Student: The target is a DUF2147 domain-containing protein from Acidithiobacillus.

Target sequence: MLKKTLFAIIALGTSGLAFAATPYAGKWEARFSGGDQGHCAIQIRVSGRLTGICHGRKESNTPFQVAGFVRGSTIHFGIAGTGAKFAGYLKGDHGKGTWRNTGDGGTWSVNKDAY

Starting minibinder: DLELQLETVKVAYNTLKKFIELSKKGPVDVVIGKLGDATATVFNFPDVGIVVILVTDKDNNALLTLYFPFKESEKTLEELKNAIKELEELIKSQ

Tutor: All structures and binding effects here are predicted, not measured.

Student: I'm deciding whether to order p.Val30Tyr. Should it bind better or worse than the starting baseline?

Tutor: Binder Val30, in the first strand, rests against target Gly83 and Lys85. Predicted binding is far worse with tyrosine. No reliable pose emerges, perhaps because the ring needs more room than this site offers.

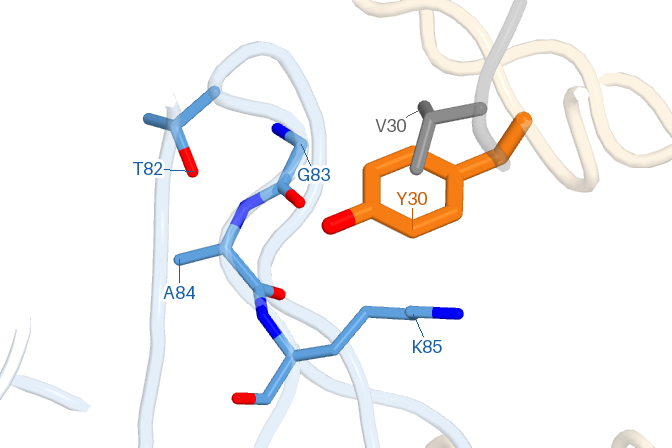
The p.Val30Tyr site on the baseline pose, with the old side chain gray, the new one orange, and target Thr82, Gly83, Ala84 and Lys85 blue. Here and below, any dashes link polar atoms that lie close in one sampled model; a bond that most other predictions lack is treated as absent in the text.

Student: Does p.Glu79Asp hurt or help?

Tutor: Glu79, in the binder's second helix, touches target Leu12 and hydrogen-bonds to Ser15. The mutation is predicted to do neither. The shorter aspartate only grazes both residues, suggesting these contacts contribute little.

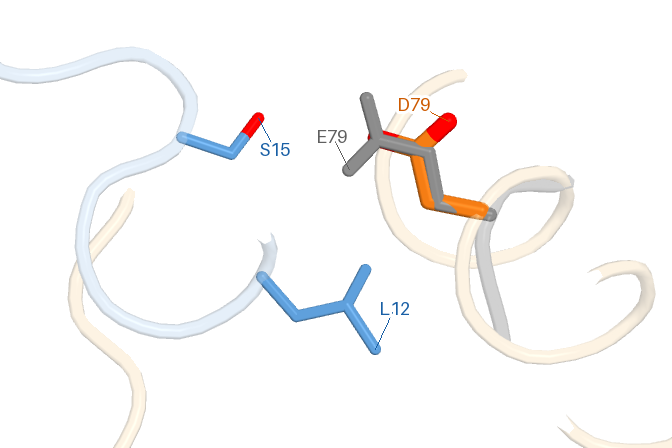
The p.Glu79Asp site with target Leu12 and Ser15.

Student: Would p.Glu79Gln be a stronger or weaker candidate?

Tutor: It replaces the same glutamate beside target Leu12 and Ser15, and seems equivalent in the prediction. Glutamine just brushes target Ile9 and Leu12, so both the charge and the hydrogen bond appear dispensable.

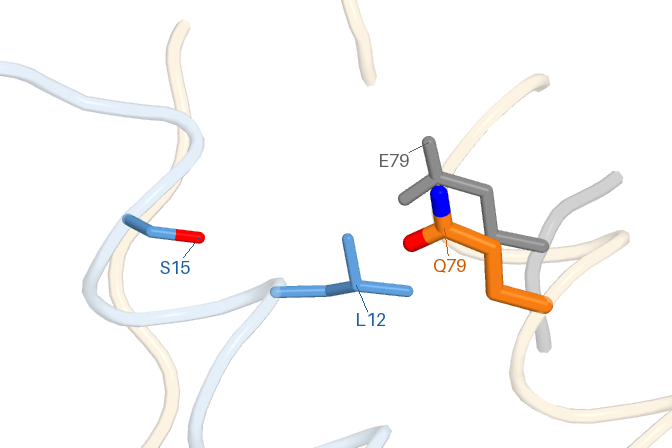
Target Leu12 and Ser15 beside p.Glu79Gln.

Student: With p.Ile32Leu, is binding tightened or loosened?

Tutor: Binder Ile32, in the first strand, lies against target Gly81 and Thr82. Modelled binding is about the same. Leucine keeps only the Gly81 contact, so this loop probably doesn't demand an exact shape here.

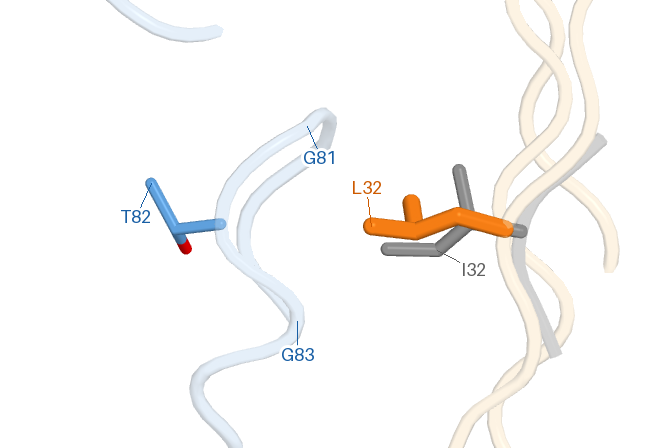
The p.Ile32Leu site with target Gly81, Thr82 and Gly83.

Student: Should p.Ala62Thr bind better or worse?

Tutor: Ala62 sits in a binder loop against target Gln65. Predicted binding drops sharply, and the complex has no dependable structure. Threonine's branched side chain may crowd a spot suited to a methyl group.

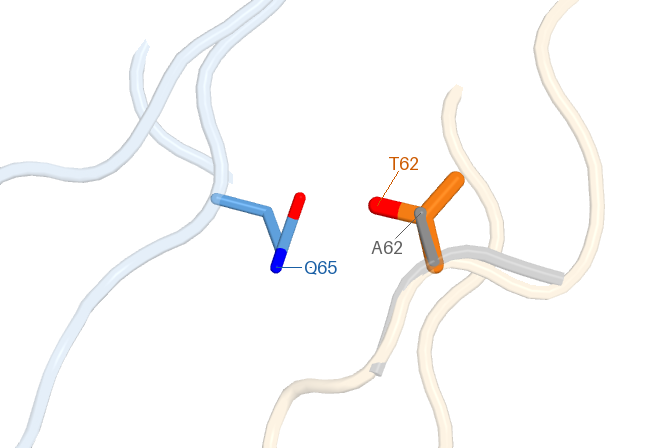
The p.Ala62Thr site on the baseline pose, with target Gln65.

Student: Say whether p.Asn60Phe hurts or helps.

Tutor: Binder loop residue Asn60 touches target Thr62, hydrogen-bonds to the backbone of Pro63, and bonds through its own backbone to Gln65. The mutation is predicted to hurt badly, leaving the pose uncertain. Phenylalanine's bulk and lack of a hydrogen-bonding side chain could both be responsible.

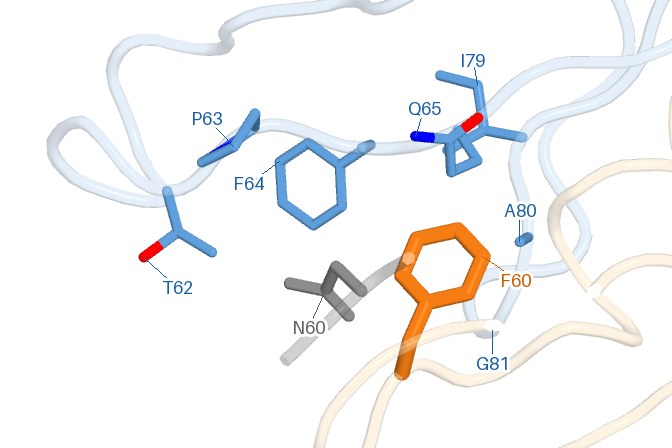
The p.Asn60Phe site on the baseline pose, with target residues including Thr62, Pro63 and Gln65.

Student: Is p.Asp1Ser a stronger or weaker candidate?

Tutor: Asp1, at the binder's N-terminus, has no lasting contact with the target. The variant is predicted to be stronger and becomes the baseline. Serine makes no steady contact either, although binder Asp29 now packs against target Lys85, and binder Val52 against target Ala67. The contacts don't explain how the terminus brings this about.

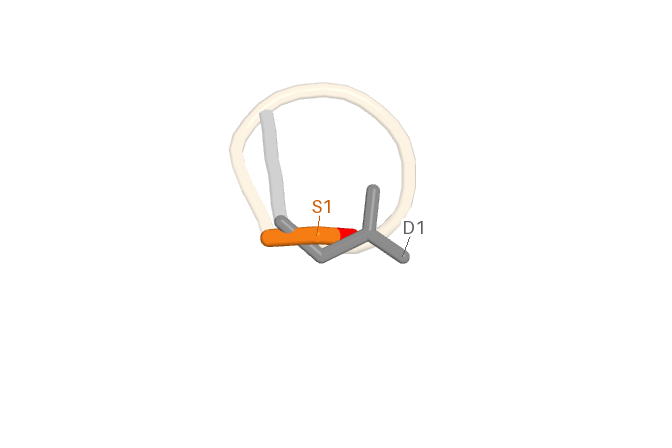
The p.Asp1Ser site, with no target residue close enough to draw.

Student: Does p.Leu80Val tighten or loosen binding?

Tutor: Leu80, in the binder's second helix, doesn't steadily touch the target. Computed binding is greatly loosened, with no trustworthy pose. Interface contacts offer no explanation, but valine is smaller and less suited to helices, so it may unsettle the binder's own fold.

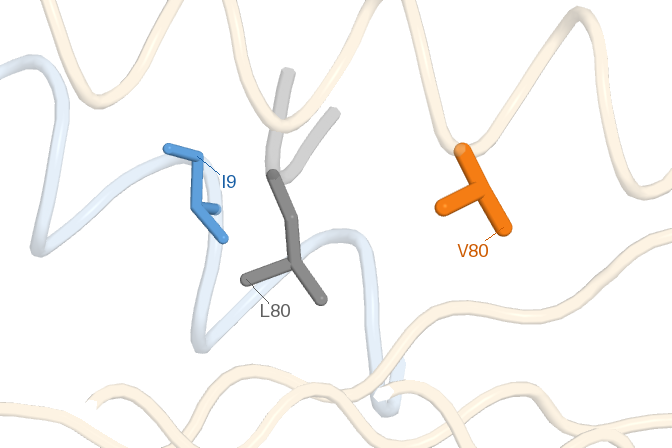
The p.Leu80Val site on the baseline pose, with target Ile9.

Student: If I order p.Ala83Leu, should I expect better or worse binding?

Tutor: Ala83, in that same helix, also lacks a steady target contact. Expect about the same, so the baseline stays. Leucine reaches target Ile9 and binder Asn60 picks up target Thr62, while binder Asp29 loses a salt bridge to target Arg100. These changes may cancel out.

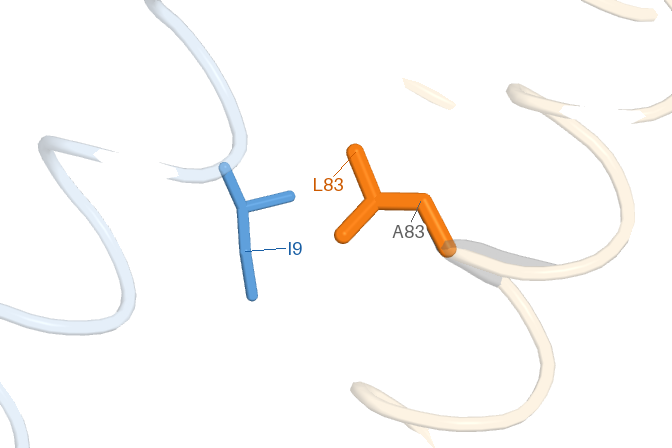
Target Ile9 beside p.Ala83Leu.

Student: Does p.Phe43Leu help or hurt?

Tutor: Phe43, in the binder's second strand, lies across target Gly78, Ile79, Gly83 and Lys85. The mutation hurts predicted binding severely. The binder shifts, and leucine meets target Arg49 instead. Binder Asp29 loses its packing with target Lys85 and its salt bridge to Arg100, and binder Leu54 leaves target Ala67. Glycines expose backbone, which a flat ring probably covers better than leucine does.

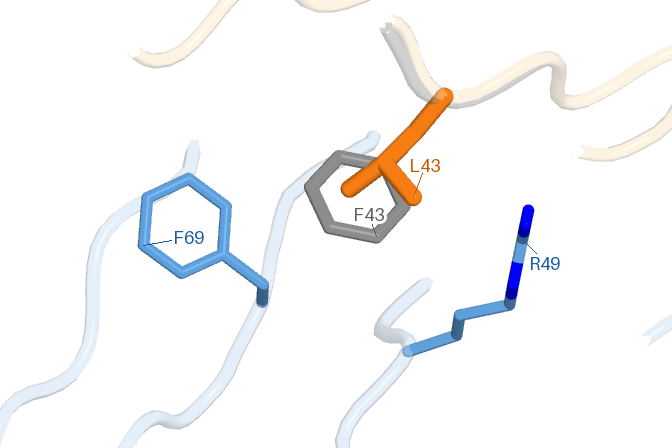
The p.Phe43Leu site in the variant's pose, with target Arg49 and Phe69.

Student: Would p.Pro69Lys be stronger or weaker?

Tutor: Binder Pro69, in the fourth strand, touches target Gly16 and Leu17. The variant is predicted to be much weaker and cannot be placed with confidence. A long, charged side chain may suit that leucine poorly, and proline's rigidity may also matter.

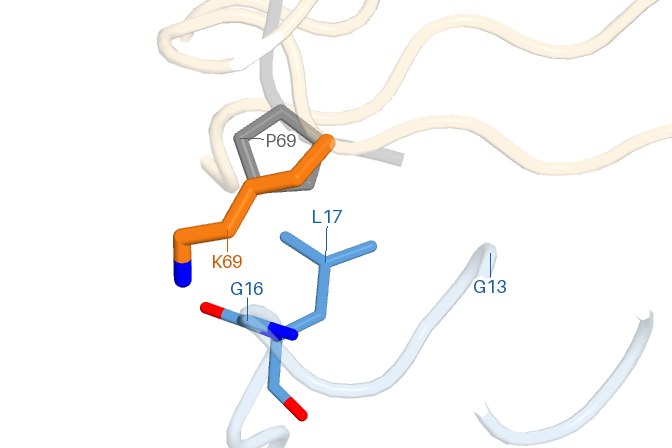
The p.Pro69Lys site on the baseline pose, with target Gly13, Gly16 and Leu17.

Student: Is binding tightened or loosened by p.Ile32Lys?

Tutor: In the baseline, binder Ile32 touches target Gly81. Modelled binding is essentially unchanged, so isoleucine stays. Lysine hydrogen-bonds to the Gly81 backbone, while binder Asp29, Pro69 and Glu79 lose packing with target Lys85, Gly16 and Leu12, respectively. Since leucine is also accepted, the position seems permissive.

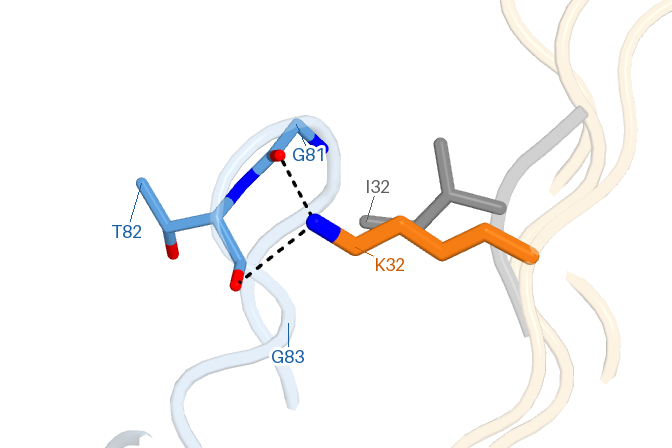
Target Gly81, Thr82 and Gly83 around p.Ile32Lys.

Student: Should p.Tyr67Ile bind better or worse than the baseline?

Tutor: Binder Tyr67, in the fourth strand, leans on target Leu17 and Arg49. Predicted binding improves, and this mutation joins p.Asp1Ser in the baseline. Isoleucine touches the same residues, so the contacts alone don't explain the gain. Its compact, strand-favoring side chain may fit more comfortably.

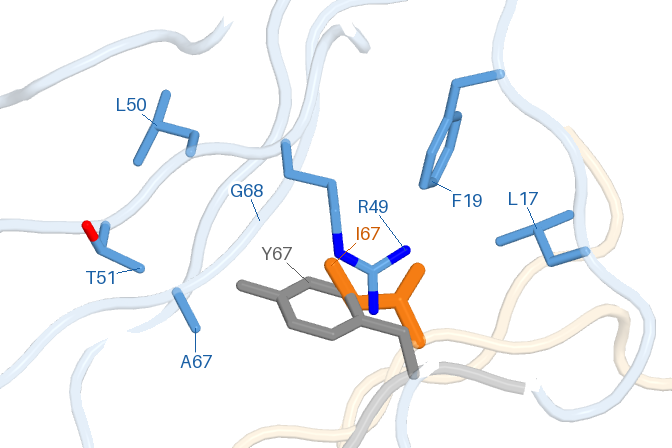
The p.Tyr67Ile site with target residues including Leu17, Phe19 and Arg49.

Student: Does p.Phe45Trp hurt or help?

Tutor: Phe45, in the binder's second strand, nestles among target Phe69, His76, Phe77 and Lys85. The prediction shows neither effect, and the baseline stands. Tryptophan keeps the same partners, suggesting there is room for a larger ring but no reward for it.

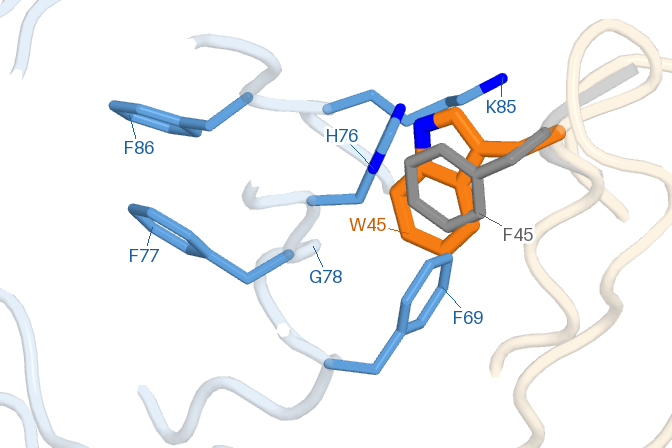
The p.Phe45Trp site with target residues including Phe69, His76, Phe77 and Lys85.

Student: Would p.Leu54Lys make a stronger or weaker candidate?

Tutor: Binder Leu54, in the third strand, contacts target Gln65, Val66, Ala67 and Ala80. The variant is computed to be far weaker, with no convincing pose. Lysine would probably bury an unpaired charge in a largely nonpolar patch.

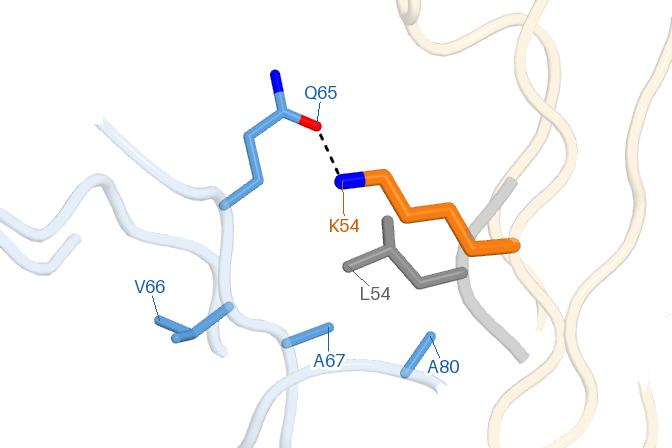
The p.Leu54Lys site with target Gln65, Val66, Ala67 and Ala80.

Student: With Ile67 in the baseline, does p.Phe43Leu tighten or loosen binding?

Tutor: Binder Phe43 still covers target Gly78, Ile79, Gly83 and Lys85. Predicted binding is greatly loosened, this time without a reliable pose. The large loss in both backgrounds supports the idea that the ring matters.

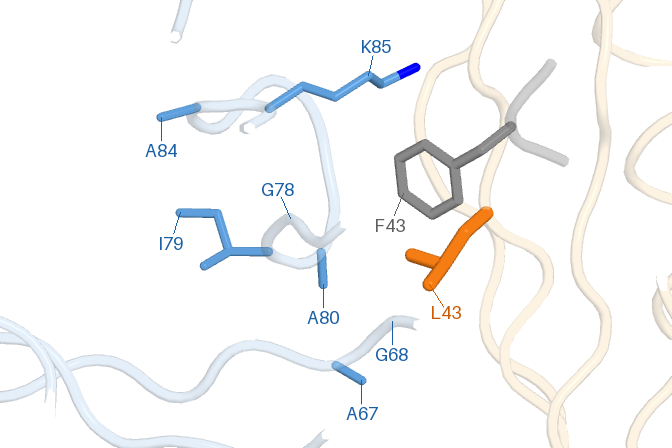
The p.Phe43Leu site with target residues including Gly78, Ile79 and Lys85.

Student: Which design comes out best overall?

Tutor: The one carrying p.Asp1Ser + p.Tyr67Ile, which is predicted to bind far better than the start.

Its sequence: SLELQLETVKVAYNTLKKFIELSKKGPVDVVIGKLGDATATVFNFPDVGIVVILVTDKDNNALLTLIFPFKESEKTLEELKNAIKELEELIKSQ

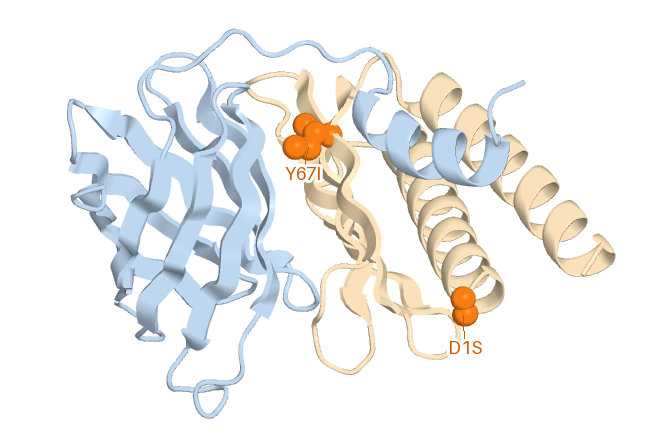
The whole final complex, with the target pale blue, the binder pale orange, and the Ser1 and Ile67 side chains as orange spheres.

Student: What does this target want from a binder?

Tutor: The predictions favor a largely hydrophobic face of strands. That means phenylalanine at binder position 43 over the target's glycine-rich stretch, phenylalanine or tryptophan at 45 by target Phe69 and His76, and leucine at 54 by target Val66 and Ala67. Isoleucine is preferred to tyrosine at 67, and serine to aspartate at 1. Binder Val48, Ile50 and Val52 also meet target Phe69, while binder Asp29 forms a salt bridge with target Lys85 and binder Thr41 and Asn44 add hydrogen bonds, though no variant tests these.

The predictions also favor keeping the binder's compact Val30 and Ala62, hydrogen-bonding Asn60, rigid Pro69 and helical Leu80, whereas positions 32, 79 and 83 tolerate the changes tried. They argue against added bulk at 30, 60 or 62, lysine at 54 or 69, valine at 80, and trading the ring at 43 for leucine.